The target was a bacterial four helix bundle protein.

Target sequence: MKTAVRDYKELIAYQKSYELTILIYRLTETFPKEEIYGLTSQIRRAAVSIPSNIAEGFMRGAKEYAQFLKIALGSAAEVETQLSLSKDLGYCKSEDFITAQALTTEVLRLLASYIKRVNERLNTSKKNK

Starting minibinder sequence: SANYTDRELSKIDDADMVILLRIQIMKLERELANGEGDDPDEIRYQIARNKEALAESLELLAQ

The predicted pose of the binder on its target:
């Protein structure tokens, strides 16, 4: 085991959200060029925000961790919405959408469950003497 | 992609919690040893809390 300071890369939630980000970048390569500064930019930004906020929350520590996980969850919901919009606009093939949607759903479930667990273990009590 | 059962999600959550808590404890113990931070008694308190949470997560993973 190398330095413990950056072990957020070992978190399953981080790994899955990073995988989703890569998939979104690849999926959006075929979007219309008119969307470069529109939907393409927006969904890529939302996707990147997921692992970025998991990492930031981890590095900031227990006091702030749930807050950053909730930001990551919100970004995952943005990806879900924008991915559905992309499909409805005809920007991606059905098989590519199904694959990306499944991973997005997995990330949403992981984050929602993890936020609950963090709140149960780390944020349920105020400091006592 | 995999559809996780609630039990599978719980195990994933506890595995990730163990990683988080070990790192958090290490950081706090280093801060205490180096004389960093404003309140060493608060740091000791947080170490104790995190160790209790770590023990709980490890116990649940073993089930």
């Amino acid at each position: 085991m190398k330095t413990a300071v950056r072990d957020y890369k070992e978190l399953i939630a981080y790994q899955k959200s990073y995988e989703l980000t890569i998939l979104i970048y690849r999926l959006t390569e075929t979007f219309p060029k008119e969307e470069i500064y529109g939907l393409t930019s927006q969904i890529r930004r939302a996707a990147v925000s997921i692992p970025s906020n998991i990492a930031e929350g981890f590095m900031r520590g227990a006091k702030e961790y749930a807050q950053f996980l909730k930001i990551a969850l919100g970004s995952a919901a943005e990806v879900e919405t924008q991915l559905s919009l992309s499909k409805d606009l005809g920007y991606c093939k059905s098989e590519d959408f199904i694959t990306a949607q499944a991973l997005t759903t997995e990330v949403l479930r992981l984050l929602a469950s993890y936020i609950k667990r963090v709140n149960e273990r780390l944020n349920t009590s105020k400091k006592n003497k | 992609s995999a559809n996780y059962t609630d039990r599978e999600l719980s195990k994933i959550d506890d595995a990730d919690m163990v990683i988080l808590l070990r790192i958090q404890i290490m950081k706090l113990e280093r801060e205490l040893a180096n004389g960093e931070g404003d309140d060493p008694d608060e740091i000791r308190y947080q170490i104790a809390r995190n160790k209790e949470a770590l023990a709980e997560s490890l116990e649940l993973l073993a089930q």

All structures and binding outcomes described here were computational predictions, and none was measured.

With L20F, predicted binding came out far stronger than for the starting design. The leucine, in helix 1 of the binder, had rested against target F58 and Y65. Phenylalanine kept both partners and also reached target G61 and A62, suggesting that a broad, flat ring filled this aromatic site more completely. The variant became the working design.

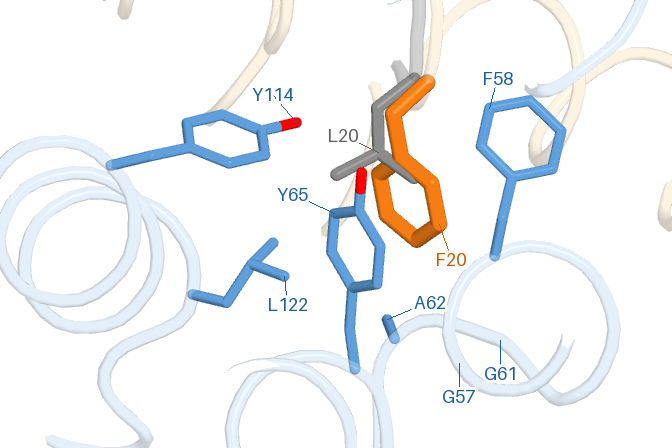
L20F beside target F58, G61, A62 and Y65, with the old side chain gray, the new one orange and target residues blue. Dashes in these pictures mark polar contacts in a single prediction; the text counts only contacts that most of the models share.

Modelling of M26A indicated essentially unaltered binding to the target. This helix 1 methionine had touched target A4, whereas alanine made no stable contact, and binder Y45 also lost its contact with target K127. Both interactions appeared dispensable, and the working design retained M26.

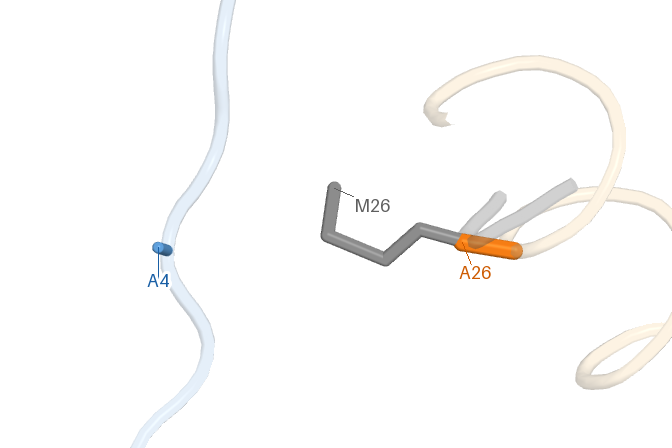
M26A on the binder, shown with target A4.

Calculations indicated that Q46Y was about neutral toward complex formation. Neither glutamine nor tyrosine at this helix 2 position engaged the target consistently, so the added ring had no evident partner. The contacts of binder M26 with target A4 and binder Y45 with target K127 were again lost. The replacement was not carried forward.

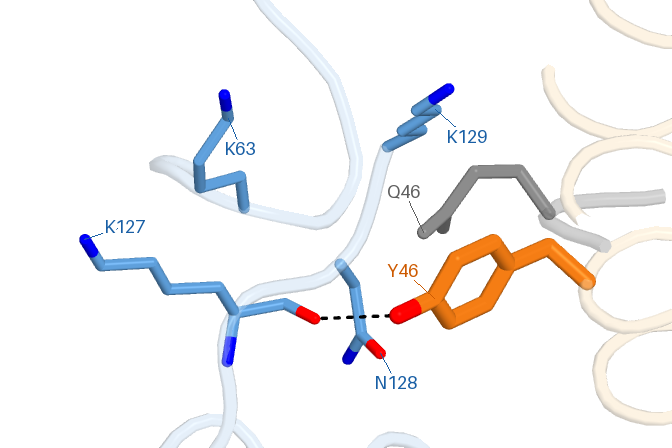
Q46Y, shown with target K63, K127, N128 and K129.

The M26V variant, set against the working design, was predicted to be a roughly equivalent binder. Like alanine, the short, branched valine gave up the contact with target A4, while binder D14 ceased to lie against target R117. This supported a minor role for position 26, and the working design was unchanged.

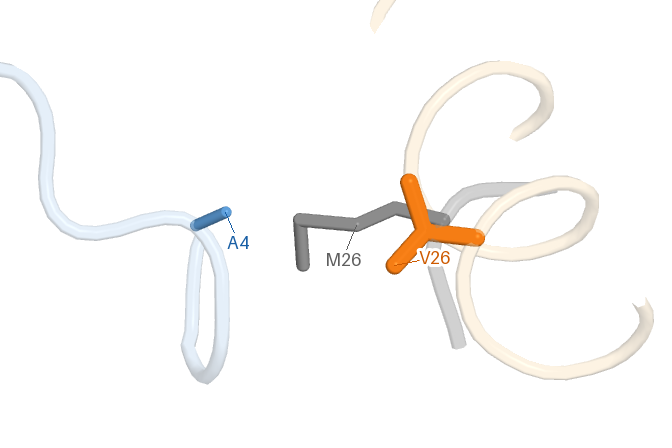
M26V on the binder, shown with target A4.

The net prediction for I23Y was improved binding. Isoleucine in helix 1 had contacted target A4 and F58; tyrosine left A4 but spanned target V5, D7, F58 and M59. Nearby, binder I19 gained a contact with target R6, and binder M26 with target V5. The wider coverage probably outweighed the losses elsewhere: binder D14 no longer leaned on target R117, and binder D16 lost its packing against target I12 and its hydrogen bond to the backbone of target A13. I23Y joined L20F in the working design.

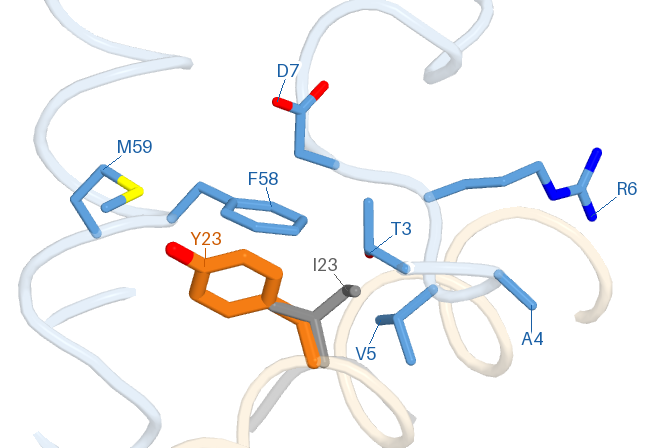
I23Y among target A4, V5, R6, D7, F58 and M59.

With D16W, computed binding came out far weaker than for the working design. The helix 1 aspartate had hydrogen bonded to the backbone of target I12 and, through its own backbone, to target Y114. Tryptophan lost both bonds, although it stayed against target L11 and Y114, reached A13 and L69, and hydrogen bonded to Y65. Some contacts formed elsewhere, but binder I19 lost target R6 and E10, and binder Y23 lost target D7. The bulky indole may have displaced its neighbors at a site better suited to a slim polar group. It was not retained.

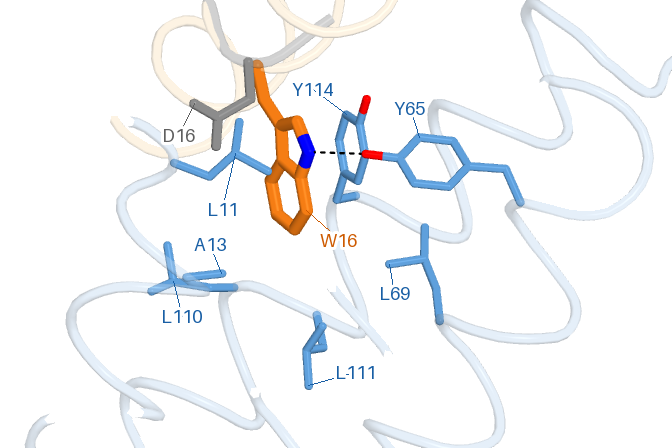
D16W, shown with target L11, A13, Y65, L69 and Y114.

For L60K, the model returned essentially unaltered binding. Leucine and lysine alike only grazed target R121 from the end of binder helix 2, and binder D14 regained its packing against target R117. So marginal a contact could explain why a positive charge was tolerated near an arginine. The working design kept L60.

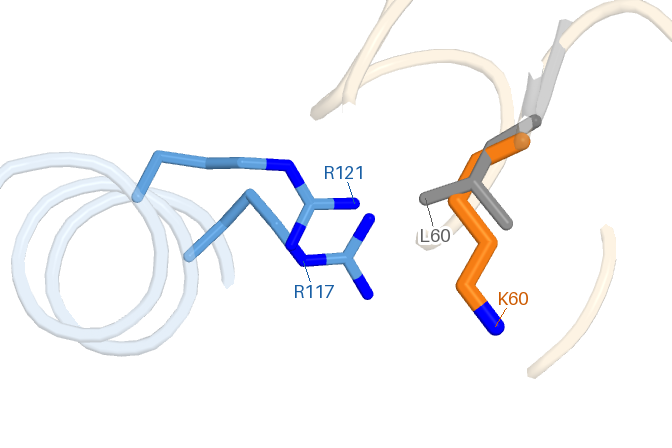
L60K, shown with target R117 and R121.

Calculations indicated that A2S neither favored nor disfavored the complex appreciably. In the binder's N-terminal loop, alanine had brushed target R109, while serine settled against target E106. Exchanging these peripheral contacts seemed to matter little, and the replacement was left out.

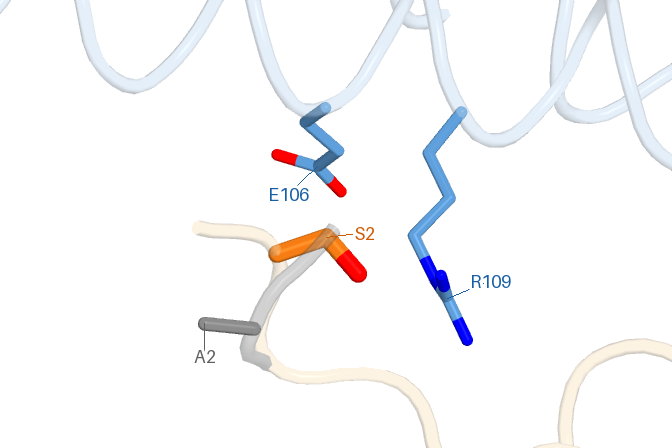
A2S, shown with target E106 and R109.

The D16Q/N50H/L60A variant was predicted to be a stronger binder than the working design. Glutamine preserved the aspartate's contacts with target L11 and Y114 and hydrogen bonded to the backbones of both target I12 and A13. Its longer, neutral side chain can donate as well as accept hydrogen bonds, which plausibly suited this stretch of backbone. In helix 2, H50 had only a glancing contact with target A62, as did A60 with target R121. Binder D13 gained a hydrogen bond to the backbone of target Y114, and binder D14 and M17 closed against target R117, while binder E56 lost its salt bridge to target R121. The contacts pointed toward position 16, but no variant isolated D16Q, so the gain belonged to the combination. All three replacements were carried forward.

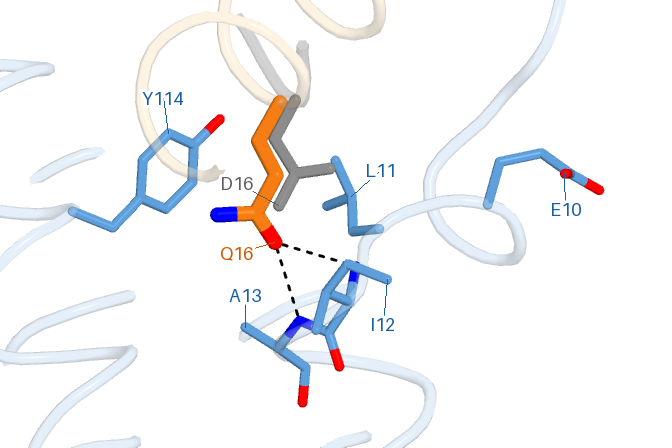
D16Q among target E10, L11, I12, A13 and Y114.

Overall, L21F left predicted binding about the same. The helix 1 leucine had scarcely reached target L122, whereas phenylalanine lay against both R121 and L122. However, binder M17 lost its contact with target L122 and binder A53 with target R121, so the ring may simply have taken over surface already covered. It was not adopted.

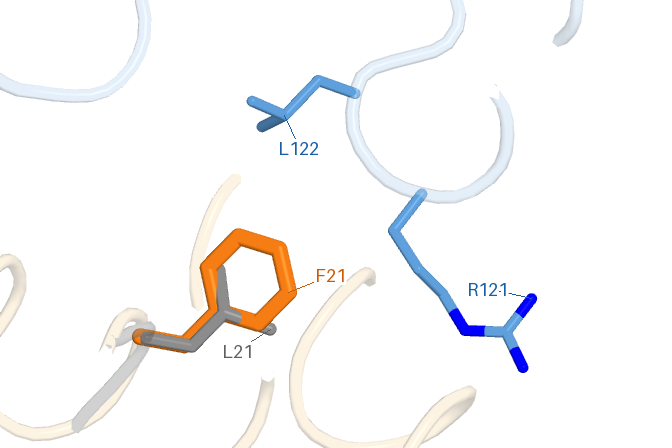
L21F, shown with target R121 and L122.

With F20I/K27I/Y45R, modelled binding came out far weaker than for the working design. Isoleucine at position 20 held target F58 and Y65 but lost G61 and A62, as with the original leucine. Further along helix 1, I27 could not replace the lysine's hydrogen bond to the backbone of target M59. Position 45 in helix 2 had no lasting contact in either form. Binder D13 also lost packing against target Y114, and binder Y23 against target D7. Removal of the ring and of the lysine were both plausible causes, but their shares could not be separated. The variant was set aside.

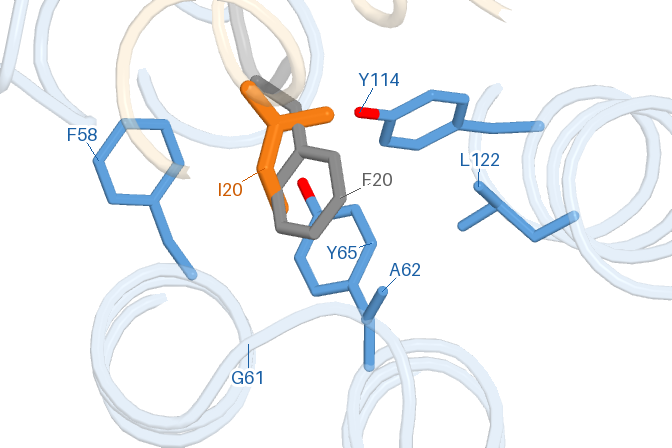
F20I, shown with target F58, G61, A62 and Y65.

Modelling of M26I showed no appreciable change in binding. Both side chains touched target V5, and the surrounding contacts were preserved. Together with the alanine and valine variants, this suggested that position 26 accepted nonpolar residues of varied size. Methionine remained in the working design.

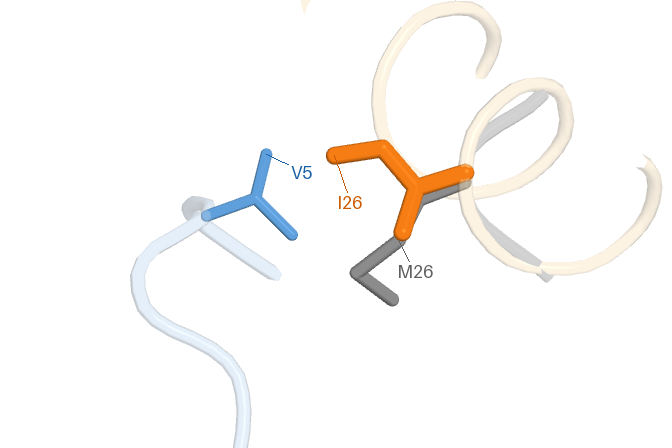
M26I on the binder, shown with target V5.

According to the calculations, S10D/D14N/R49K was roughly neutral toward complex formation. In helix 1, D10 replaced the serine's hydrogen bonds to target R117 with a salt bridge, while N14 traded salt bridges to target R117 and R121 for hydrogen bonds. In helix 2, K49 lost the arginine's faint contacts with target L122 and T124. Binder E56 recovered its salt bridge to target R121, and binder M17 lost contact with target R117. Since the negative charge had effectively moved one helical turn, gains and losses may have cancelled. None of the replacements was kept.

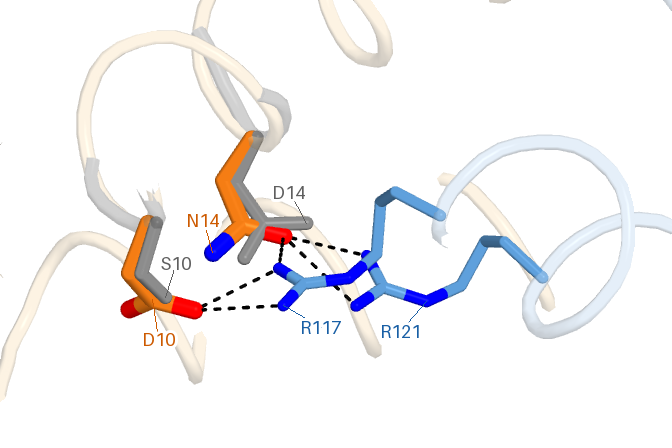
S10D and D14N, shown with target R117 and R121.

Set against the working design, Y23F was an approximately equivalent binder in the prediction. Phenylalanine covered the same target residues, V5, D7, F58 and M59. The earlier benefit of tyrosine therefore probably came from its ring, with little contribution from the hydroxyl. Y23 was retained.

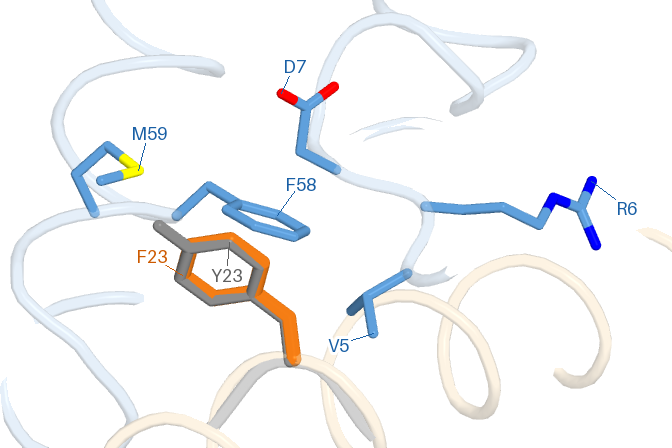
Y23F among target V5, R6, D7, F58 and M59.

The net prediction for A53I was that binding was largely unaffected. The larger helix 2 side chain kept the contact with target R121 and added target L122, but binder E56 no longer rested on R121. As with L21F, added bulk here seemed mainly to redistribute contacts. The working design stayed as it was.

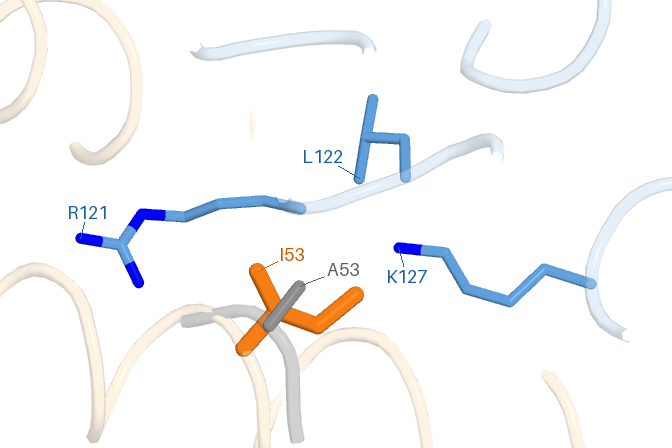
A53I, shown with target R121, L122 and K127.

With F20V/Y23I/A60Q, predicted binding came out far weaker than for the working design. V20 touched target F58 and Y65 without reaching G61 or A62, and I23 retained only target F58. Binder I19 and M26 lost target R6 and V5, respectively, while Q60 remained at the fringe of target R121. New contacts from binder L21, Q24 and H50 evidently did not compensate. Although the replacements were made together, the earlier single variants at positions 20 and 23 made loss of the rings the likeliest explanation. The variant was not carried forward.

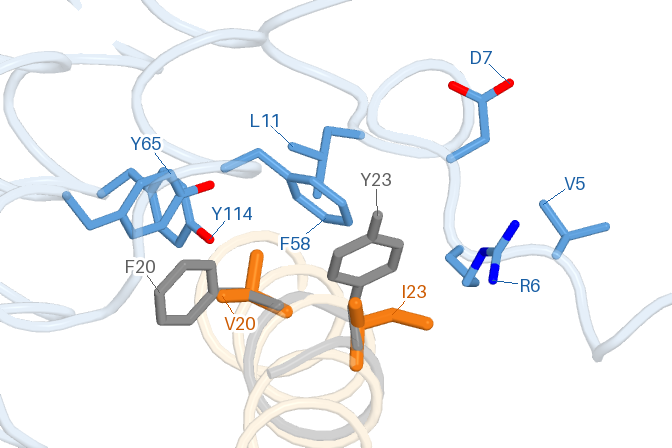
F20V and Y23I, shown with target V5, R6, D7, F58 and Y65.

The best design overall carried D16Q/L20F/I23Y/N50H/L60A. Its interface was modelled with confidence, and it was predicted to bind far better than the starting design.

Final sequence: SANYTDRELSKIDDAQMVIFLRYQIMKLERELANGEGDDPDEIRYQIARHKEALAESLEALAQ

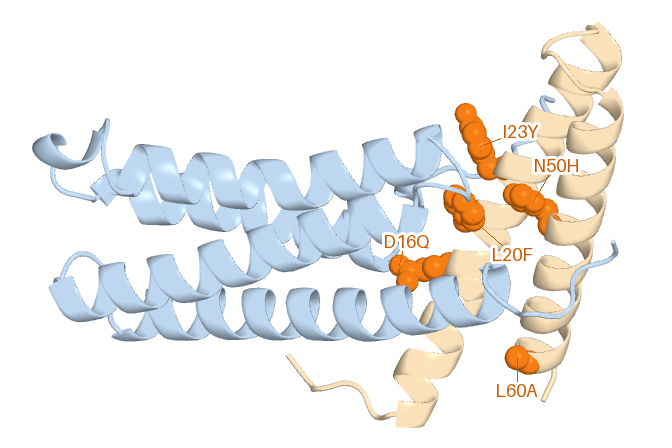
The final complex, with the target pale blue, the binder pale orange and side chains that differ from the start as orange spheres.

Taken together, the predictions favored an interface carried by binder helix 1, with aromatic rings around target F58. Position 20 did best with phenylalanine, which extended to target G61, A62 and Y65, and position 23 with tyrosine or phenylalanine, which covered target V5, D7 and M59. Position 16 appeared to need a slim polar side chain able to hydrogen bond to the target backbone at I12 and A13, with glutamine present in the best combination.

In the best design, polar or acidic residues at binder positions 10, 13, 14 and 57 met target S113, R117 and R121, and binder K27 bonded to the backbone of target M59. Binder Y4, L9, I12, M17 and I19 supplied further packing, although they were never varied. Replacements at binder positions 2, 21, 26, 46, 53 and 60 offered no predicted gain on their own. The predictions argued most strongly against tryptophan at position 16 and against smaller aliphatic side chains in place of the rings at positions 20 and 23.